Client: How does a nanobody grip a greasy patch edged with acids? My site, on a DUF3617 domain-containing protein from Halomonas chromatireducens, mixes methionines and isoleucines with aspartates and glutamates.

Target: MPFRSLLAATVLMLPLTAVAESPNIVPGQWQFTSTTSVEGDMPIPDQTESHQECIVQGDLDDADFQFLEVEEGCELLEHNVSADGVDYKMVCHADGGQADIDGRMDFLGERVEGSVNIQTDSPMGEMTMNTTIEGERLGDC

Starting binder: EVQLVESGGGVVQPGGSLRLSCVASRIRYVIFFMAWYRQTPGNQRDWLATISSAGVTFYADSVKGRFTVSRDNAKNTVYLQMNSLRPEDTALYYCRDLVFQYWGQGTLVTVSS

Co-folded model of the target and the binder:
């Protein structure tokens, strides 16, 4: 799973394009951990997933967090990108329901921290989903 | 109106395999999070597995290692591959869009010797 796709893994896929500004990420062997909690009428247990990947400079040079492909039925309300992070807000609609999505990721050199929050209000009821994301560089590949 | 349609259920012997499909019809949006649940008579629906839009998967301990969830975004379809089936896996299987909380109607899986 490519590094940028992990950022979107909980909610959205972000396409990779030519890099306009390099993220503050040191290449190397990385461990990523995400934890998802869901509050709604049919709860699921909190889910934690971890994986490692080797991030090479080419991956970072190819990343373009300034481009966020927005799916049909969704509208990007805010999108802020810098070398130190990305954050966005989006709203999506589906037959009688609305989902508000708030995502962020901080690029901290040898660590990353992020979260994605989804709040849905629909005829089926309310739901809140929160994913926290942590990444840590372990060393060289 | 969004509809989720499960298919692929049937009768199988213990140790066998089945692949379930969940097709999201009339949805014009990318499926963000899709989950599989199952229900036996007299009980609540139990969560089994979830897959995100980016393909990240989560599993209940009871099925980890035996069940695999996958997706085909171009077809708006999510799959549940069930291997090493046991009589205890006999249930009505449902898919669910976790974000908008839509349910399918279910597909029956029977594991009997």
């Amino acid at each position: 799973m490519p590094f940028r796709s992990l950022l979107a893994a909980t909610v959205l896929m972000l396409p990779l394009t030519a890099v306009a500004e390099s993220p503050n990420i040191v290449p190397g062997q990385w461990q990523f951990t995400s934890t998802t909690s869901v509050e709604g009428d049919m709860p699921i247990p909190d889910q934690t997933e971890s994986h490692q990947e080797c991030i090479v400079q080419g991956d970072l040079d190819d990343a373009d967090f300034q481009f966020l492909e927005v799916e049909e039925g969704c509208e990007l309300l805010e999108h802020n990108v810098s070398a130190d992070g990305v954050d966005y807000k989006m709203v999506c609609h589906a037959d009688g329901g609305q989902a508000d999505i708030d995502g962020r990721m901080d690029f901290l050199g040898e660590r990353v921290e992020g979260s994605v929050n989804i709040q849905t209000d629909s005829p089926m009821g309310e739901m809140t989903m929160n994913t926290t994301i942590e990444g840590e560089r372990l060393g060289d590949c | 109106e969004v509809q989720l349609v499960e298919s692929g259920g049937g009768v199988v012997q213990p140790g066998g395999s089945l692949r379930l499909s969940c097709v999201a019809s009339r949805i014009r949006y990318v499926i963000f999070f899709m989950a599989w649940y199952r229900q036996t008579p007299g009980n609540q629906r139990d969560w089994l597995a979830t897959i995100s839009s980016a393909g990240v998967t989560f599993y209940a301990d009871s099925v980890k290692g035996r069940f695999t969830v996958s997706r085909d975004n171009a077809k708006n379809t999510v799959y549940l591959q069930m291997n090493s089936l046991r009589p205890e896996d006999t249930a009505l299987y449902y898919c669910r869009d976790l974000v908008f909380q839509y349910w399918g109607q279910g597909t029956l899986v029977t594991v009997s010797s």

Consultant: It has to cover nonpolar surface while accommodating charges that prefer water. Every structure and binding effect here is computed, not measured.

Client: Does Phe32Tyr + Phe58Tyr + Arg96Pro weaken the binder's hold?

Consultant: Yes, the predicted hold is far weaker. Originally, binder Phe32 touches target Val11 and Cys92, Phe58 meets target Gln47 and Glu49, and Arg96 pairs with target Asp41. No reliable pose emerges, and the changes cannot be separated.

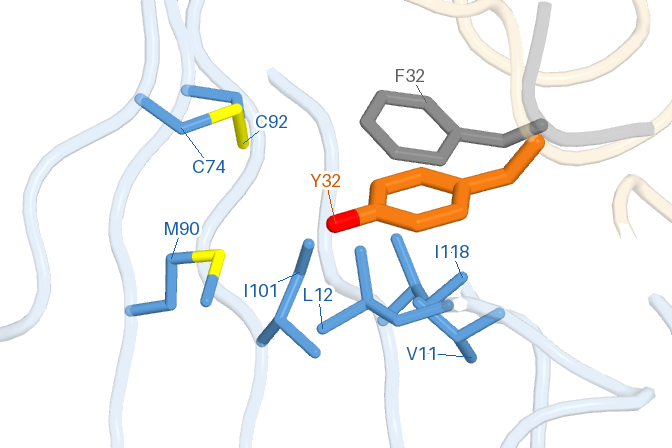
Phe32Tyr overlaid on the earlier pose, old side chain gray and new orange, with target residues including Val11 and Cys92 in blue. Only one of the repeated predictions is pictured each time, with dashes for its possible hydrogen bonds; the text follows the consensus of the predictions, so the two can differ.

Client: Does Val30Asn + Phe58Lys + Val99Ile raise, lower or preserve binding?

Consultant: It lowers predicted binding sharply. Binder Val30 lies against target Glu71, and Val99 against target Ile118 and Met127. The candidate cannot be placed confidently, so contacts offer no explanation.

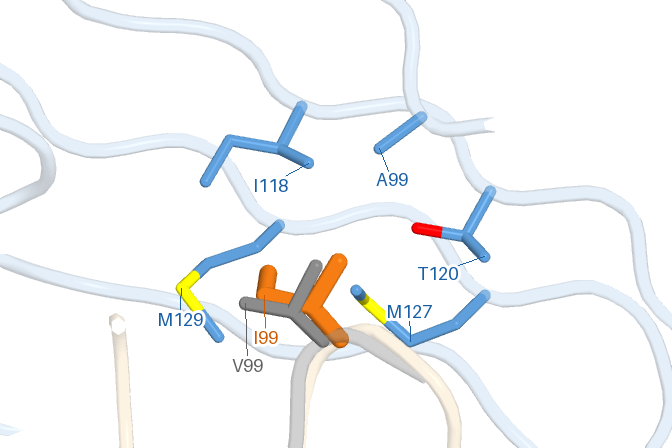
Val99Ile overlaid near target Ile118, Thr120 and Met127.

Client: How does Ser53Arg + Tyr102Asp rank against the working design?

Consultant: Far below it in predicted binding, with no dependable pose. Binder Ser53 and Tyr102 originally hydrogen-bond to the target backbone at Val11 and Asp95, respectively. Arginine may crowd the former, or aspartate repel the latter.

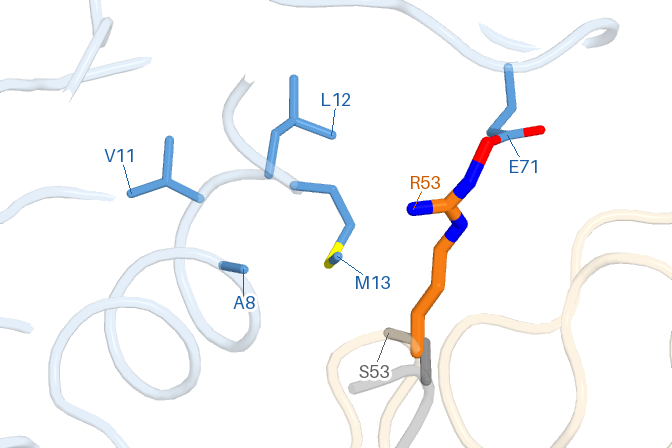
Ser53Arg near target Ala8, Val11 and Leu12.

Client: How's binding affected by Arg28Pro + Arg96Glu?

Consultant: Positively, in the prediction, so this becomes the working design. Pro28 rests against target Glu72, which arginine only grazed. Glu96 trades a salt bridge with target Asp41 for a like-charge pairing, which hardly explains a gain. Compensation may come from elsewhere: binder Arg26 pairs with target Asp95, and binder Tyr37 and Leu98 reach target Ile44, although some hydrogen bonds disappear.

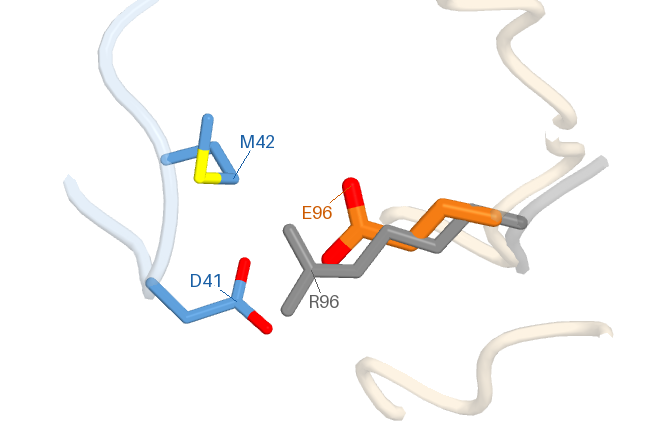
Arg96Glu beside target Asp41 and Met42.

Client: Tell me whether Thr50Asn + Ala54Phe + Phe58Asn gains or loses affinity.

Consultant: It gains predicted affinity and is carried forward. Asn50 keeps threonine's hydrogen bond to target Gln47, and Asn58 adds another in place of broader aromatic packing. Phe54, replacing a marginally engaged alanine, finds no steady partner. The pose shifts, letting the backbone of binder Tyr29 and Val30 bond to target Glu71, while the Arg26 bridge breaks. No single change can claim the gain.

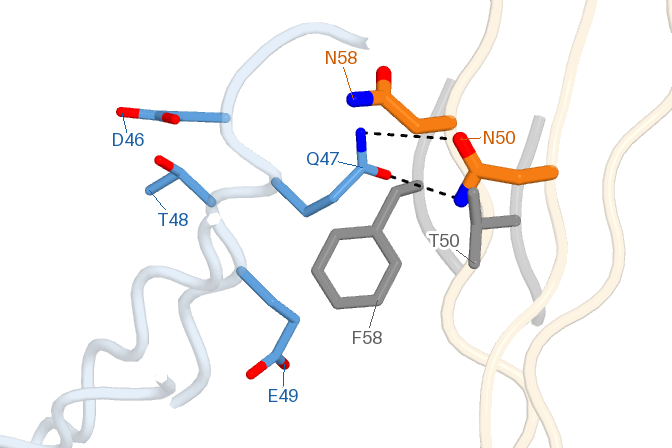
Phe58Asn and Thr50Asn near target Gln47, Thr48 and Glu49.

Client: Is binding enhanced by Ile31Phe + Val56His + Val99Gln?

Consultant: No, predicted binding is greatly diminished. Binder Ile31 nestles among target Cys92, Ala99, Ile101 and Ile118, Val56 meets target Glu49, and Val99 touches target Thr120 and Met127. Extra bulk or polarity may fit badly, but no trustworthy pose confirms that.

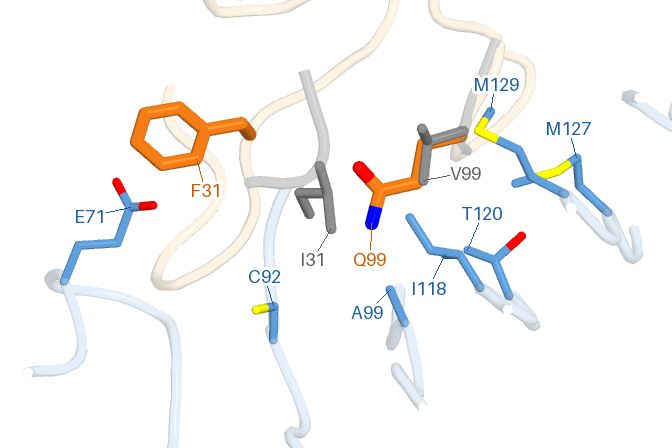
Ile31Phe and Val99Gln overlaid near target Cys92, Ile118 and Met127.

Client: Does Val99Ile alone reduce the hold?

Consultant: No, the modelled hold is about the same, and valine stays. Isoleucine keeps the backbone hydrogen bond to target Thr120, while its packing moves from Thr120 and Met127 to Ile118, Met127 and Met129. There seems to be room for another carbon, but no reward.

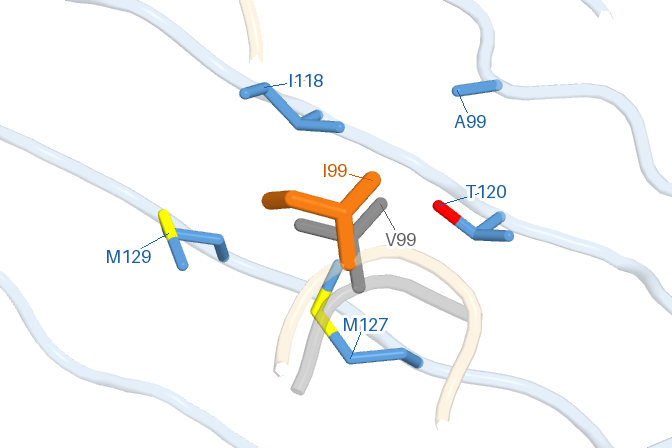
Val99Ile among target Ile118, Thr120, Met127 and Met129.

Client: Does Phe33Leu + Val99Ala raise, lower or preserve binding?

Consultant: It lowers computed binding greatly, leaving no credible pose. Binder Phe33 covers target Val38 and Met129, and Val99 covers target Met127. Both replacements are smaller and may leave that nonpolar surface exposed.

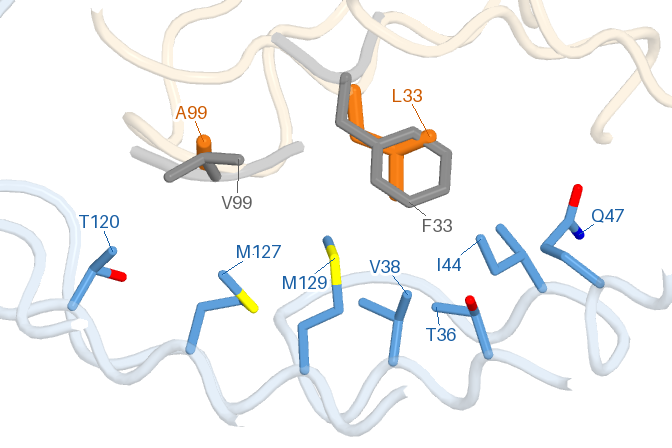
Phe33Leu and Val99Ala overlaid near target Val38, Met127 and Met129.

Client: Where does Asp97Leu + Leu98Ser rank?

Consultant: Far below the working design in predicted binding, with its placement uncertain. Binder Asp97 sits near the like charge of target Asp95, and Leu98 only brushes target Ile44 and Met127. Those contacts don't explain the loss; perhaps these residues shape the binder's CDR3 loop.

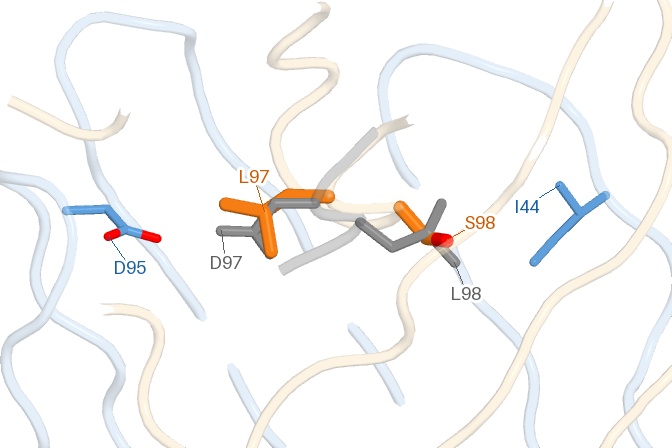
Asp97Leu and Leu98Ser overlaid near target Ile44 and Asp95.

Client: How's binding affected by Arg26Glu + Val30Leu + Asn58Ile?

Consultant: Very negatively, in the prediction, and no convincing pose forms. Isoleucine cannot reproduce Asn58's side-chain hydrogen bond to target Gln47. Glu26 puts an acid where arginine skimmed target Glu72 and Asp95, and Leu30 adds bulk where the binder's backbone bonds to target Glu71. Any of these could contribute.

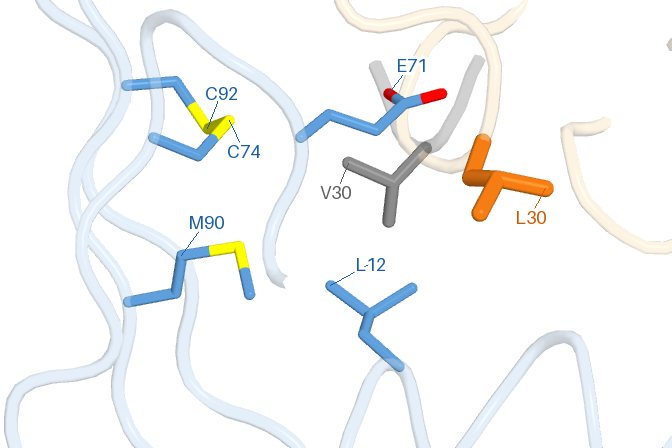
Val30Leu near target Leu12, Glu71 and Cys74.

Client: Does Asn50Thr gain or lose affinity?

Consultant: It gains predicted affinity, so the original threonine returns to the working design. It keeps the hydrogen bond to target Gln47 and also packs against it, plausibly through its methyl group. Binder Phe54 now reaches target Ala9, and Asn58 bonds to the backbone of target Thr48. The earlier triple change apparently succeeded despite Asn50.

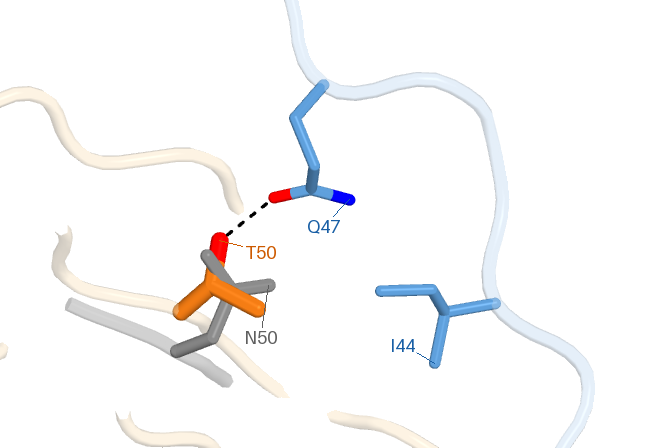
Asn50Thr beside target Ile44 and Gln47.

Client: Is binding enhanced by Val30Pro?

Consultant: No, it is predicted to diminish. Valine touches target Leu12 and bonds through its backbone to target Glu71, whereas proline merely leans on Glu71. Proline has no backbone NH to donate, a likely cause, and neighbouring binder Tyr29 loses its bond to Glu71 too.

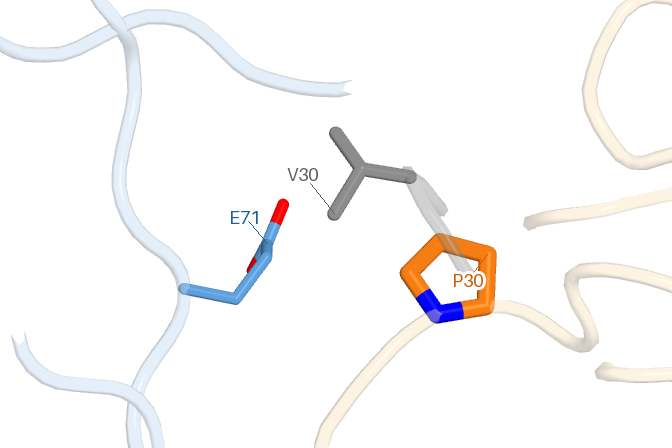
Val30Pro beside target Glu71, with the old binder overlaid on the new pose.

Client: Does Pro28Arg + Phe100Lys loosen the hold?

Consultant: Yes, the expected hold is much looser, with no settled pose. Binder Pro28 contacts target Cys74, while Phe100 lies across target Ala94, Gly97, Gln98 and Thr120. Since the starting design docks with Arg28, losing the ring is the likelier culprit, though this pair cannot prove it.

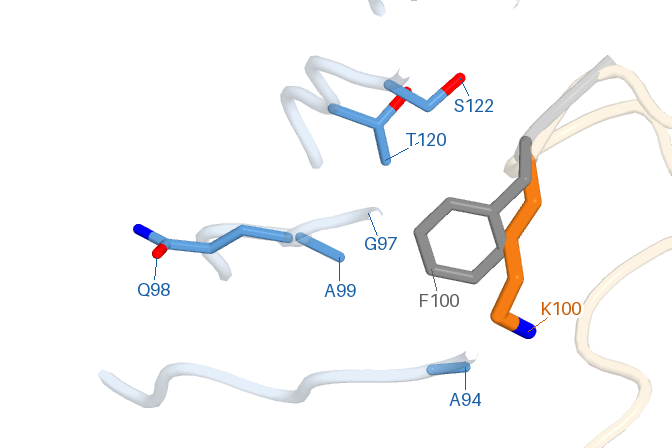
Phe100Lys overlaid near target Ala94, Gly97, Gln98 and Thr120.

Client: Does Pro28Phe + Asn58Leu raise, lower or preserve binding?

Consultant: It lowers predicted binding steeply, and the pose is unresolved. Phenylalanine may be too large for proline's place against target Cys74, and leucine lacks the amide with which binder Asn58 bonds to target Thr48.

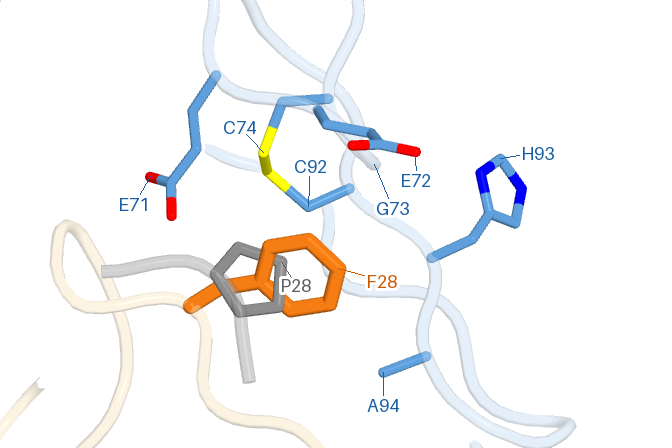
Pro28Phe overlaid near target Glu72, Cys74 and Ala94.

Client: How does Val30Asn + Asn58Tyr + Glu96Arg rank?

Consultant: Far below the working design in modelled binding. Asn30 touches target Glu71 but loses valine's backbone bond to it and the contact with target Leu12. Tyr58 exchanges hydrogen bonds to target Thr48 for one to Ser34 and wider packing. Arg96 removes the like-charge pairing with target Asp41, yet only grazes Met42 and restores no salt bridge.

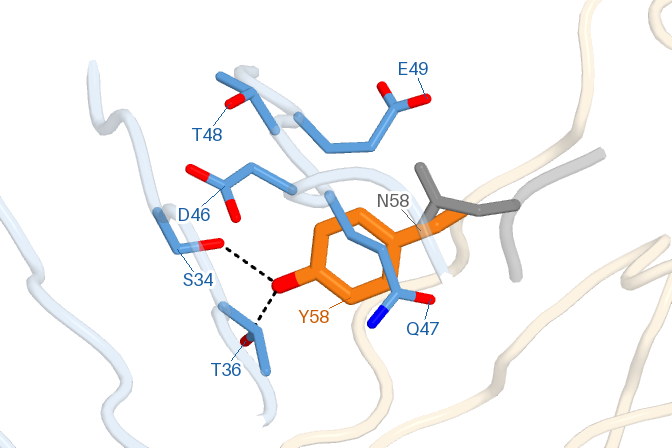
Asn58Tyr near target Ser34, Gln47, Thr48 and Glu49.

Client: How's binding affected by Gln101Glu?

Consultant: Very negatively, by prediction, leaving no reliable pose. Binder Gln101 hydrogen-bonds to the target backbone at Asp41, Met124 and Glu126. Glutamate has almost the same shape, but its charged side chain cannot donate hydrogen bonds and probably repels the nearby acids.

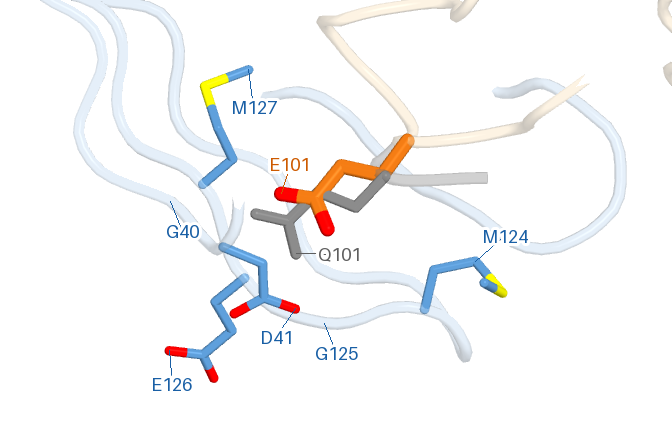
Gln101Glu near target Asp41, Met124 and Glu126.

Client: Which design comes out best?

Consultant: The one carrying Arg28Pro + Ala54Phe + Phe58Asn + Arg96Glu. Its predicted binding is far better than the starting design's, and its interface is modelled with confidence.

Final binder: EVQLVESGGGVVQPGGSLRLSCVASRIPYVIFFMAWYRQTPGNQRDWLATISSFGVTNYADSVKGRFTVSRDNAKNTVYLQMNSLRPEDTALYYCEDLVFQYWGQGTLVTVSS

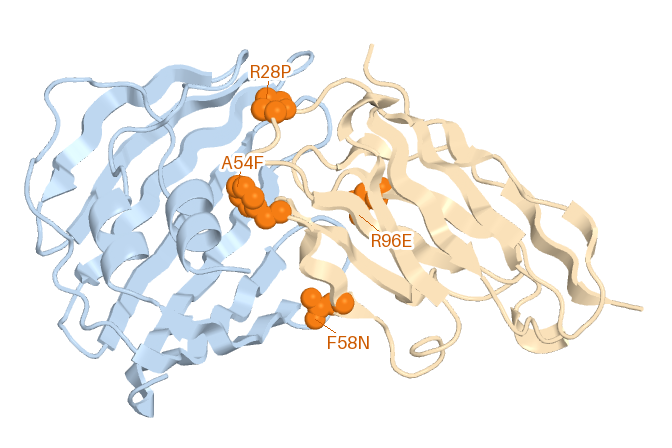
The whole final complex, target pale blue and binder pale orange, with side chains that differ from the start as orange spheres.

Client: So what does this target want from a binder?

Consultant: The predictions favor nonpolar cover: binder Ile31 against target Cys92 and Ile101, Phe33 against target Met129, valine or isoleucine at 99 against target Met127, and Phe100 across target Ala94 and Thr120. The binder's Tyr37, Trp47, Leu98 and Trp103 cover the target loop bearing Met42 and Ile44.

They also favor well-placed hydrogen bonds. Single changes support binder Gln101, Thr50 and a free backbone NH at 30. Pro28, Phe54, Asn58 and Glu96 have support only in combination.

They disfavor an acid at 101 and proline at 30. Less certainly, they argue against shrinking or charging the nonpolar contacts, or making position 58 aliphatic. Net charge is a poor guide, since the best design keeps Glu96 beside target Asp41.